Q: The site on this target, a UspA domain-containing protein from Planctomycetaceae, has a tryptophan in one of its loops. What suits such a surface?

The target is: MSGQPSSLTVVPIDFSDNTPAVLEQALLLASSPDDIRCIHVLSNQANMSPGTLWGDVDDEKRHKAVKKYFIDHYGEFNVSQNQLEVRIGSPGFVIADYAKEIKAHLIVISSHGRHGLPRLLLGSVTERVIREAHCDVYVLRTQK

The starting nanobody is: EVQLVESGGGLVQAGGSLRLSCVASGITLSVEEVAWYRQPPGNERDWVATIFFGEPFYADSVKGRFTVSRDNAKNTLYLQMNSLEPEDTATYYCWDHDYNIWGQGTLVTVSS

In silico complex, binder last:
């Protein structure tokens, strides 16, 4: 009775007030918590951020900080640290590419991110994910 | 309105201490990254310290002397500056990653 394709569900994590609701919805939709694959995308801020000017701080230290923060705040959602992928780049494209790479069946994302404009129908990251995704996208309505 | 407001700068003798504050209004300070920069007179703005997902990071020139911290209940970022040296003289700026905004700065002058 085994041999069914994986039903992996990608959950973009922006650490906003919406994150708990998105995780809860993804867990309800997934067959198992083990099918959840979280991703956080760090912006590439060479022209806006001190990142490359942090002295000896490198991507490993940044990724470790993100993963620790994720577990400290969302560890009770029955997901583990190895279920969080951390990448650098443009969030919408990176999320869609990651979902394709792992052959995910579903992406669960909120309609707006941390700083979305309430009057817009969709936030810019979510709009990009919908345009680029190879799989179904479940959009959790967060504000009207 | 969205803004960051620095305070706590002033004139201090070498070896002294100051504590800077940066209060955010209209937003919650970024979880991803909040930072202190400084601009010495006639020079470019230099990185000083960052809190990145709760972890502090420091420029080599200030390690062991400066401590960055935040108080989420007060929506405030702090910089405790000890063992100040004349080369620490600068306008100190607060920066928030999520809105990519800067404060107006607070001047720190360290006299010999």
């Amino acid at each position: 009775m085994s041999g069914q394709p994986s039903s992996l569900t990608v959950v973009p994590i922006d650490f906003s007030d919406n994150t708990p609701a998105v995780l809860e919805q993804a867990l309800l939709l997934a067959s198992s918590p083990d099918d959840i694959r979280c991703i956080h995308v760090l912006s590439n801020q060479a022209n806006m951020s001190p990142g490359t000017l942090w002295g000896d701080v490198d991507d490993e230290k940044r990724h470790k900080a993100v993963k620790k923060y994720f577990i400290d705040h969302y560890g009770e959602f029955n997901v583990s640290q190895n279920q969080l992928e951390v990448r650098i780049g443009s969030p919408g494209f990176v999320i869609a590419d990651y979902a394709k790479e792992i052959k995910a069946h579903l992406i669960v994302i909120s309609s707006h991110g941390r700083h979305g404009l309430p009057r817009l129908l969709l936030g810019s990251v979510t709009e990009r994910v919908i345009r680029e995704a190879h799989c179904d996208v479940y959009v959790l309505r967060t504000q009207k | 309105e969205v803004q960051l407001v620095e305070s706590g700068g002033g004139l201090v003798q070498a070896g002294g201490s100051l504590r800077l504050s940066c209060v955010a209004s209209g937003i919650t300070l970024s979880v991803e990254e909040v930072a202190w920069y400084r601009q010495p007179p006639g020079n470019e703005r230099d990185w000083v310290a960052t809190i990145f997902f709760g972890e502090p990071f420091y420029a080599d020139s200030v390690k062991g002397r400066f401590t960055v911290s935040r108080d989420n209940a007060k929506n405030t970022l702090y910089l405790q500056m000890n063992s100040l040296e004349p080369e620490d003289t600068a306008t100190y700026y607060c920066w928030d990653h999520d809105y990519n905004i800067w404060g107006q700065g607070t001047l720190v002058t360290v006299s010999s």

A: Comparing each variant with the working design, the best so far, gives clues. All structures and outcomes here are computational estimates, and none has been measured. Numbering runs sequentially along each chain, without an antibody scheme.

Q: What does E33->G + G54->D do in the binder?

A: The predicted effect is positive, and both mutations are kept. In CDR1, G33 gives up glutamate's hydrogen bonds to target S49 and W54, the loop tryptophan, but binder Y37 now hydrogen-bonds to W54 and binder W95 packs against it. Glycine may make room for the ring. In CDR2, D54 adds contact with target Y69 and a hydrogen bond to H73, so either mutation could be responsible.

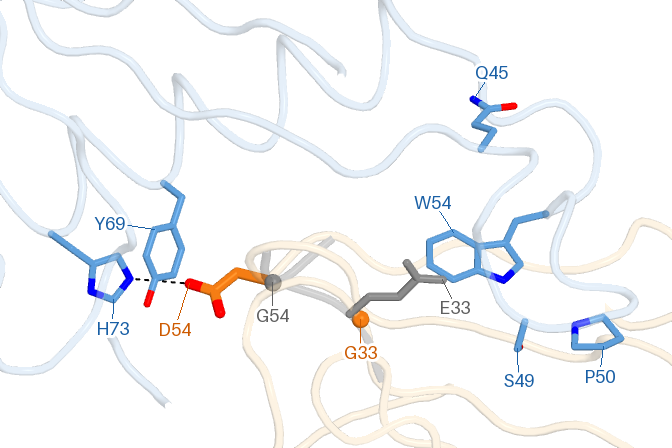
E33->G + G54->D, with old side chains gray, new ones orange, and target residues including S49, W54, Y69 and H73 blue. In every panel, a dashed line is a polar contact in that particular model; some don't hold up in repeat predictions, and the text doesn't count them.

Q: How about F53->V + Y99->E?

A: Predicted affinity is lower. F53 in CDR2 spans target F15, H40, A65, V66 and Y69, whereas valine reaches only A65 and Y69, probably underfilling this largely hydrophobic pocket. E99 in CDR3 keeps the tyrosine's contacts with target H115.

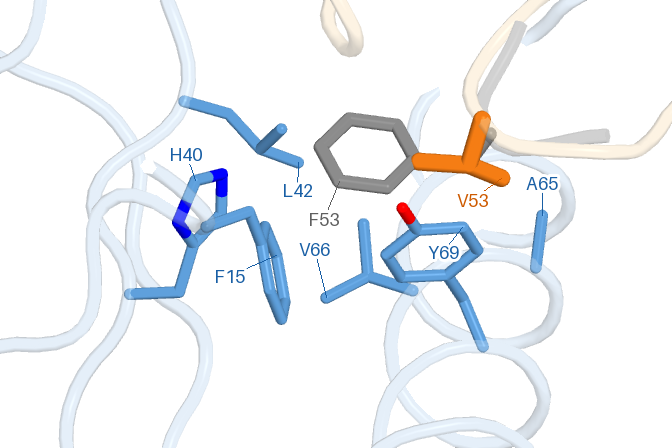
F53->V beside target F15, H40, A65, V66 and Y69.

Q: And F53->I + D54->W?

A: The calculation strongly disfavors it. Isoleucine touches the target helix at A65, V66 and Y69 but misses F15 and H40. The new tryptophan stays against target Y69 without aspartate's hydrogen bond to H73. Both losses may contribute.

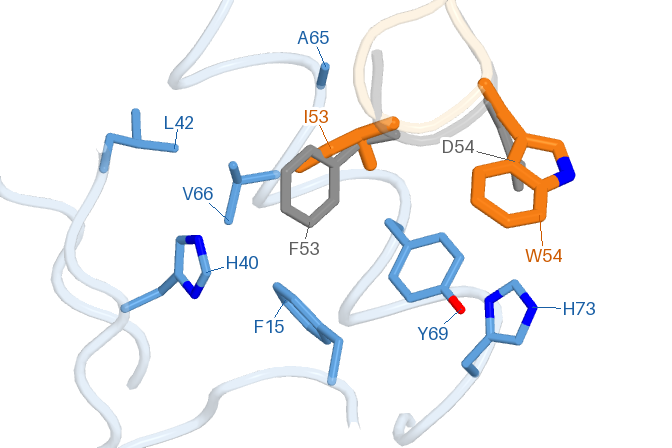
F53->I + D54->W with target F15, H40, V66, Y69 and H73.

Q: What comes of F53->W + H97->Y?

A: It is expected to reduce affinity greatly. Tryptophan meets the same target residues as phenylalanine, and Y97 in CDR3 keeps the hydrogen bond to target S43 while adding contact with M48. Elsewhere, binder F52 loses target L42, and binder Y99 stops packing against target H115. Crowding by the larger rings is possible, but the contacts hardly explain so large a drop.

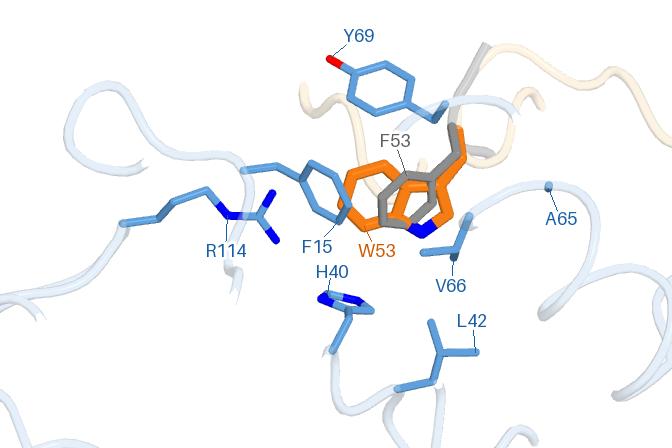
F53->W among target F15, H40, L42, A65, V66 and Y69.

Q: What about V31->Y + D54->V?

A: The predicted effect is negative. Y31 in CDR1 adds a hydrogen bond to target Y69 and extends to F15 and R114. However, V54 cannot hydrogen-bond to target H73, binder D98 loses its salt bridge to target R114, and binder F52 and F53 shed some packing. The local gains seem to come at a cost elsewhere.

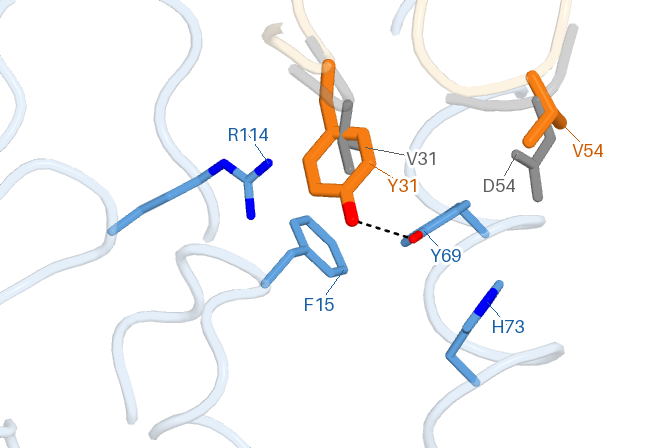
V31->Y + D54->V near target F15, Y69, H73 and R114.

Q: How does G33->E + N100->D fare?

A: It is disfavored by the calculation. The restored glutamate only grazes target M48 and S49, and hydrogen bonds from binder Y37 to target W54 and binder D54 to target H73 disappear. D100 in CDR3 loses asparagine's faint contact with target S49. This fits the idea that binder position 33 should leave space.

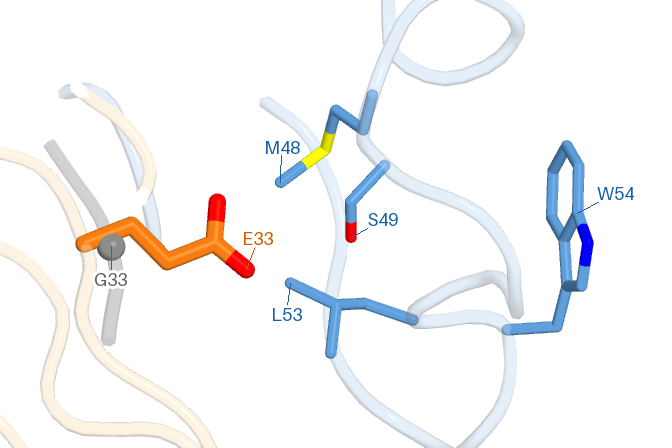
G33->E beside target M48, S49, L53 and W54.

Q: And F57->Y + H97->Q?

A: Predicted affinity falls. In CDR2, Y57 retains target V57 but loses K61, whose long aliphatic stem can support a ring. Q97 trades the hydrogen bond to target S43 for packing against M48. Either loss might outweigh the contacts gained nearby.

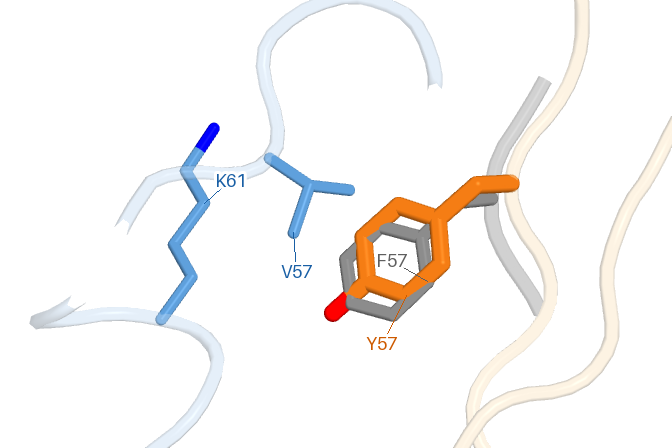
F57->Y with target V57 and K61.

Q: What happens with F52->I + N100->R?

A: This variant is expected to enhance affinity and becomes the working design. I52 in CDR2 leaves target L42, R62, A65 and V66 and sits against the loop at M48, W54 and V57. The long arginine reaches the backbone of target N47 with a hydrogen bond, where asparagine only brushed S49. Binder L29 also gains a backbone hydrogen bond to target R114, and binder E32 a salt bridge to target R62, so the benefit may be spread widely.

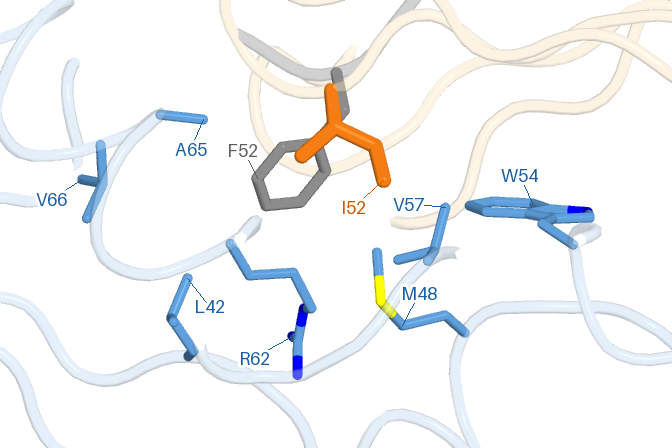
F52->I among target L42, M48, W54, V57 and R62.

Q: What does E32->Q + H97->G do?

A: The calculation favors it, and both mutations carry forward. Q32 in CDR1 gives up the salt bridge to target R62 but hydrogen-bonds to H40 and the backbone of V41 and S43. An amide donates as well as accepts hydrogen bonds, which may suit this strand and the adjoining loop. G97 surrenders histidine's bonds to target S43 and M48, perhaps making room for glutamine. The gain comes despite losing the links from binder D54 to target H73 and binder D98 to target R114.

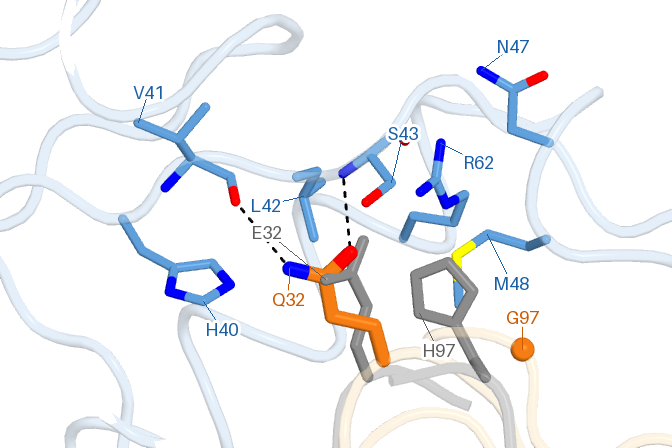
E32->Q + H97->G with target H40, V41, S43, M48 and R62.

Q: How about F53->L + W95->L?

A: Its predicted effect is negative. L53 keeps target F15, V66 and Y69 but loses H40, L42 and A65. In CDR3, L95 lacks the ring NH that bonded to the backbone of target M48, and it leaves P50. Binder Q32 also loses its bonds to target H40 and V41. Being hydrophobic is apparently not enough.

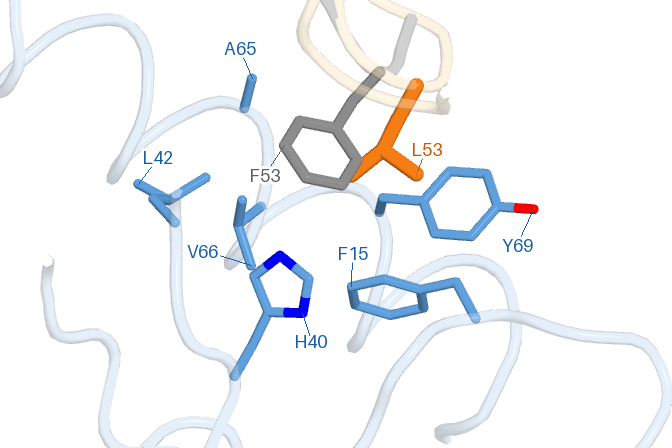
F53->L amid target F15, H40, L42, A65, V66 and Y69.

Q: And D54->F + W95->Y?

A: Predicted affinity is much lower. F54 still meets target Y69 and removes a negative charge near D72, while Y95 preserves the bond to the target M48 backbone. Binder Y37 loses target T52, and binder R100 its bond to target S49, but these modest changes leave the size of the drop unexplained.

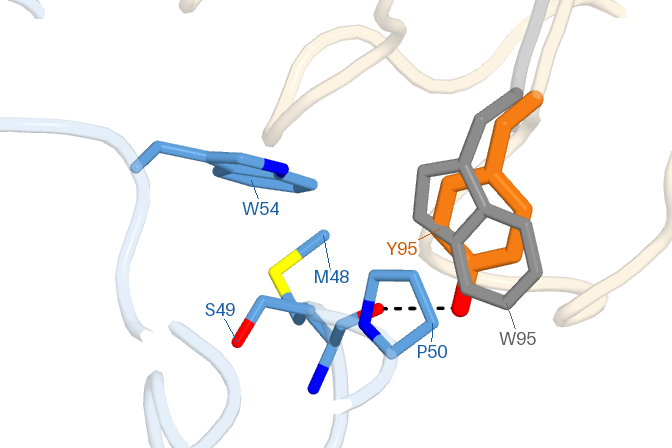
W95->Y beside target M48, S49, P50 and W54.

Q: What about G97->P + Y99->H?

A: Predicted affinity is about the same, so the working design stays. Proline packs against target M48, which glycine only skimmed, and H99 adds a hydrogen bond to target H115. Contacts lost by binder Q32, Y37 and R100 may offset these gains.

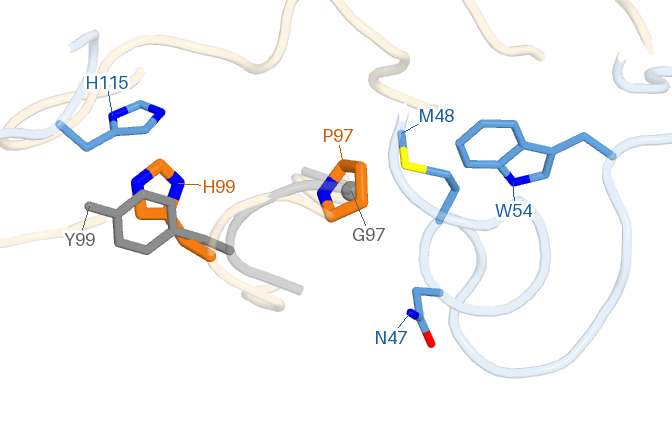
G97->P + Y99->H near target N47, M48 and H115.

Q: What follows from D98->G + Y99->M?

A: The predicted effect is neutral, and neither mutation is kept. Both CDR3 positions let go of target H115, including aspartate's hydrogen bond, which suggests that this contact contributes little.

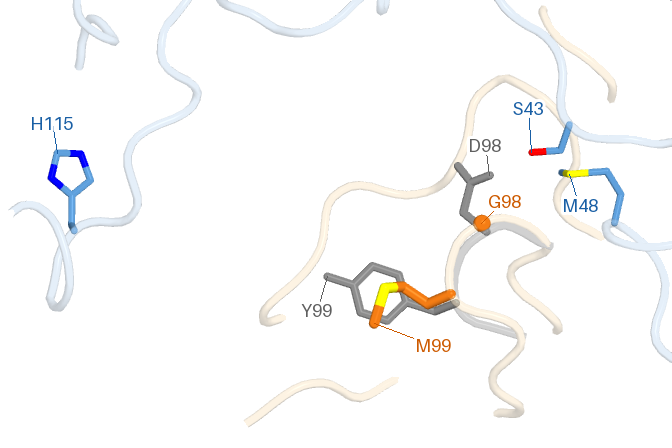
D98->G + Y99->M with target S43, M48 and H115.

Q: How does G33->L + Y99->D compare?

A: It is expected to reduce affinity. Leucine packs against target M48 and W54, but binder A35, Y37 and T50 all lose contacts with that tryptophan, as though leucine displaces it. D99 retains only a trace of tyrosine's contact with target H115.

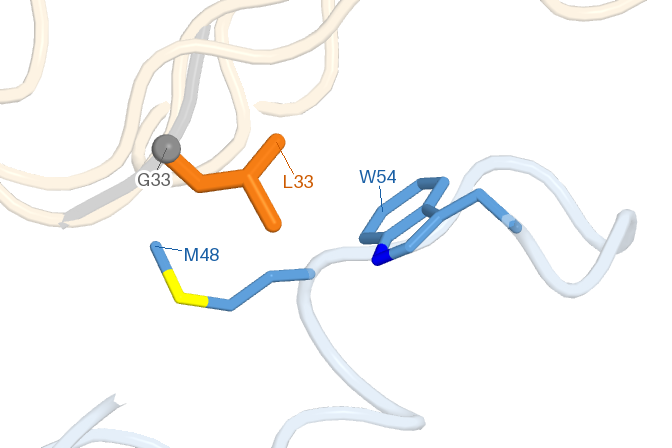
G33->L next to target M48 and W54.

Q: And T50->Y + R100->S?

A: The calculation disfavors this pair. Y50 in CDR2 keeps target W54 and adds V57, but the short serine loses arginine's bonds to the backbone of target N47 and S49. Binder Q32 also parts from target H40 and V41, so extra packing seems not to repay the lost hydrogen bonds.

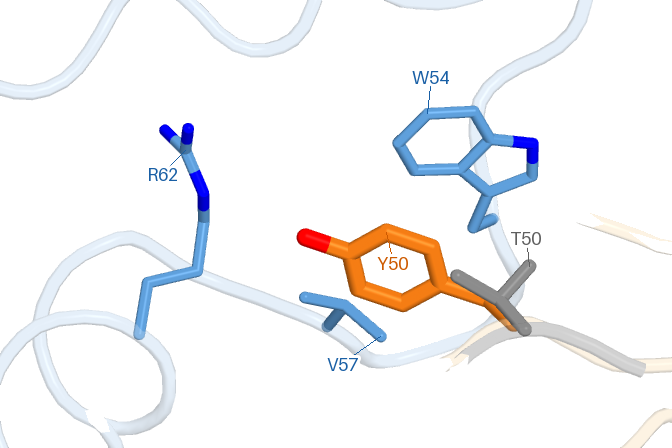
T50->Y near target W54, V57 and R62.

Q: What does L29->I + I52->G do?

A: The predicted effect is strongly negative. In the working design, the L29 backbone in CDR1 bonds to target R114, and I52 rests on target W54 and V57. The variant cannot be placed reliably on the target, so its contacts are unknown. Removing isoleucine's hydrophobic support is a plausible cause, but only a guess.

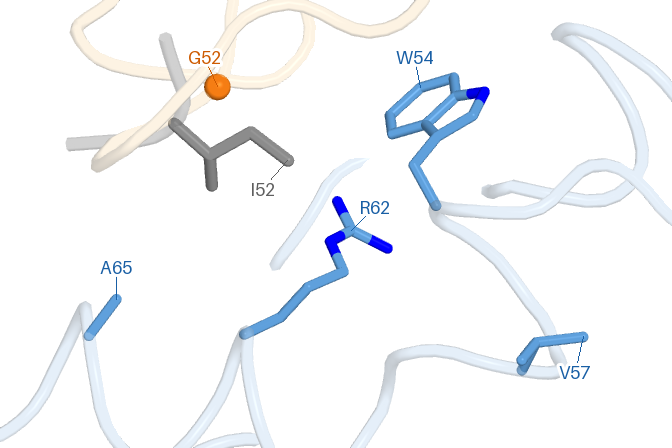
I52->G with target W54, V57, R62 and A65.

Q: What about D54->W + R100->L?

A: Predicted affinity is lower. The new tryptophan lies against target H73 as well as Y69, but leucine cannot replace arginine's hydrogen bonds and scarcely reaches target N47 and M48. Binder Y37 and W95 lose target T52 and S49, respectively, suggesting a looser fit along the loop.

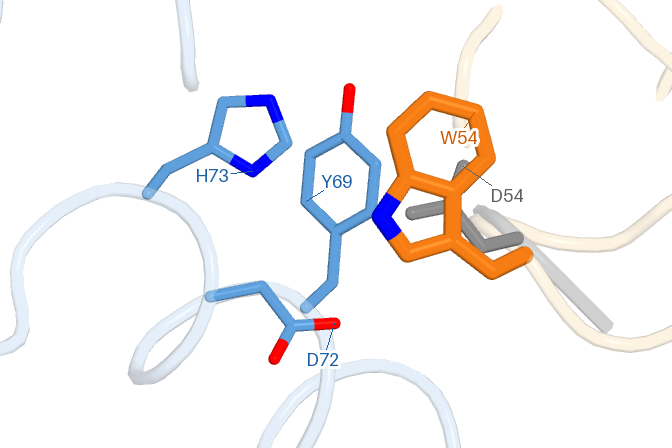
D54->W beside target Y69, D72 and H73.

Q: Which design comes out best overall?

A: The one carrying E32->Q + E33->G + F52->I + G54->D + H97->G + N100->R, whose predicted affinity is far higher than the starting nanobody's.

Its sequence is: EVQLVESGGGLVQAGGSLRLSCVASGITLSVQGVAWYRQPPGNERDWVATIIFDEPFYADSVKGRFTVSRDNAKNTLYLQMNSLEPEDTATYYCWDGDYRIWGQGTLVTVSS

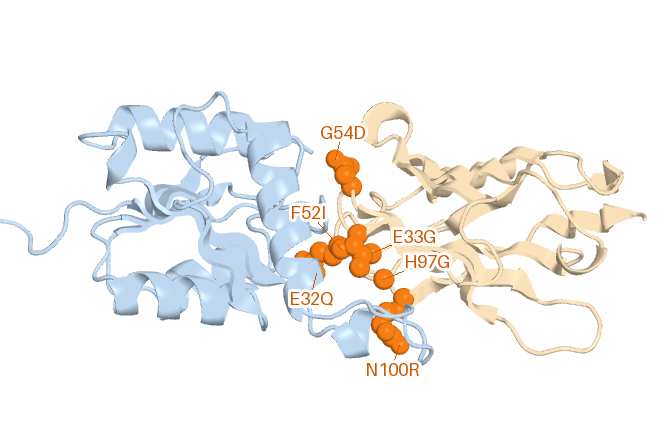
The whole final complex, with the target pale blue, the binder pale orange, and side chains that differ from the start as orange spheres.

Q: So what does this target want from a binder?

A: The mutations come in pairs, so preferences at single positions are inferences. The predictions favor an open cradle for target W54, formed by binder A35, Y37, W47, T50 and I52, with glycine at 33 leaving room. They also favor phenylalanine at binder 53, filling the pocket between target F15, H40, L42 and the helix bearing Y69.

Around those hydrophobic anchors, they favor side chains that hydrogen-bond to the target's backbone: glutamine at binder 32, tryptophan at 95 and arginine at 100, along with a compact residue at 97. Aspartate at binder 54 fares better than the hydrophobic replacements tried, although its contacts do not fully show why. Contact with target H115 through binder 98 and 99 appears dispensable, though both variants with an acidic residue at 99 are disfavored.

The calculation argues against filling the space at binder 33, swapping F53 for an aliphatic side chain or a larger ring, stripping 52 down to glycine, and gaining local packing at the expense of hydrogen bonds to the target's backbone.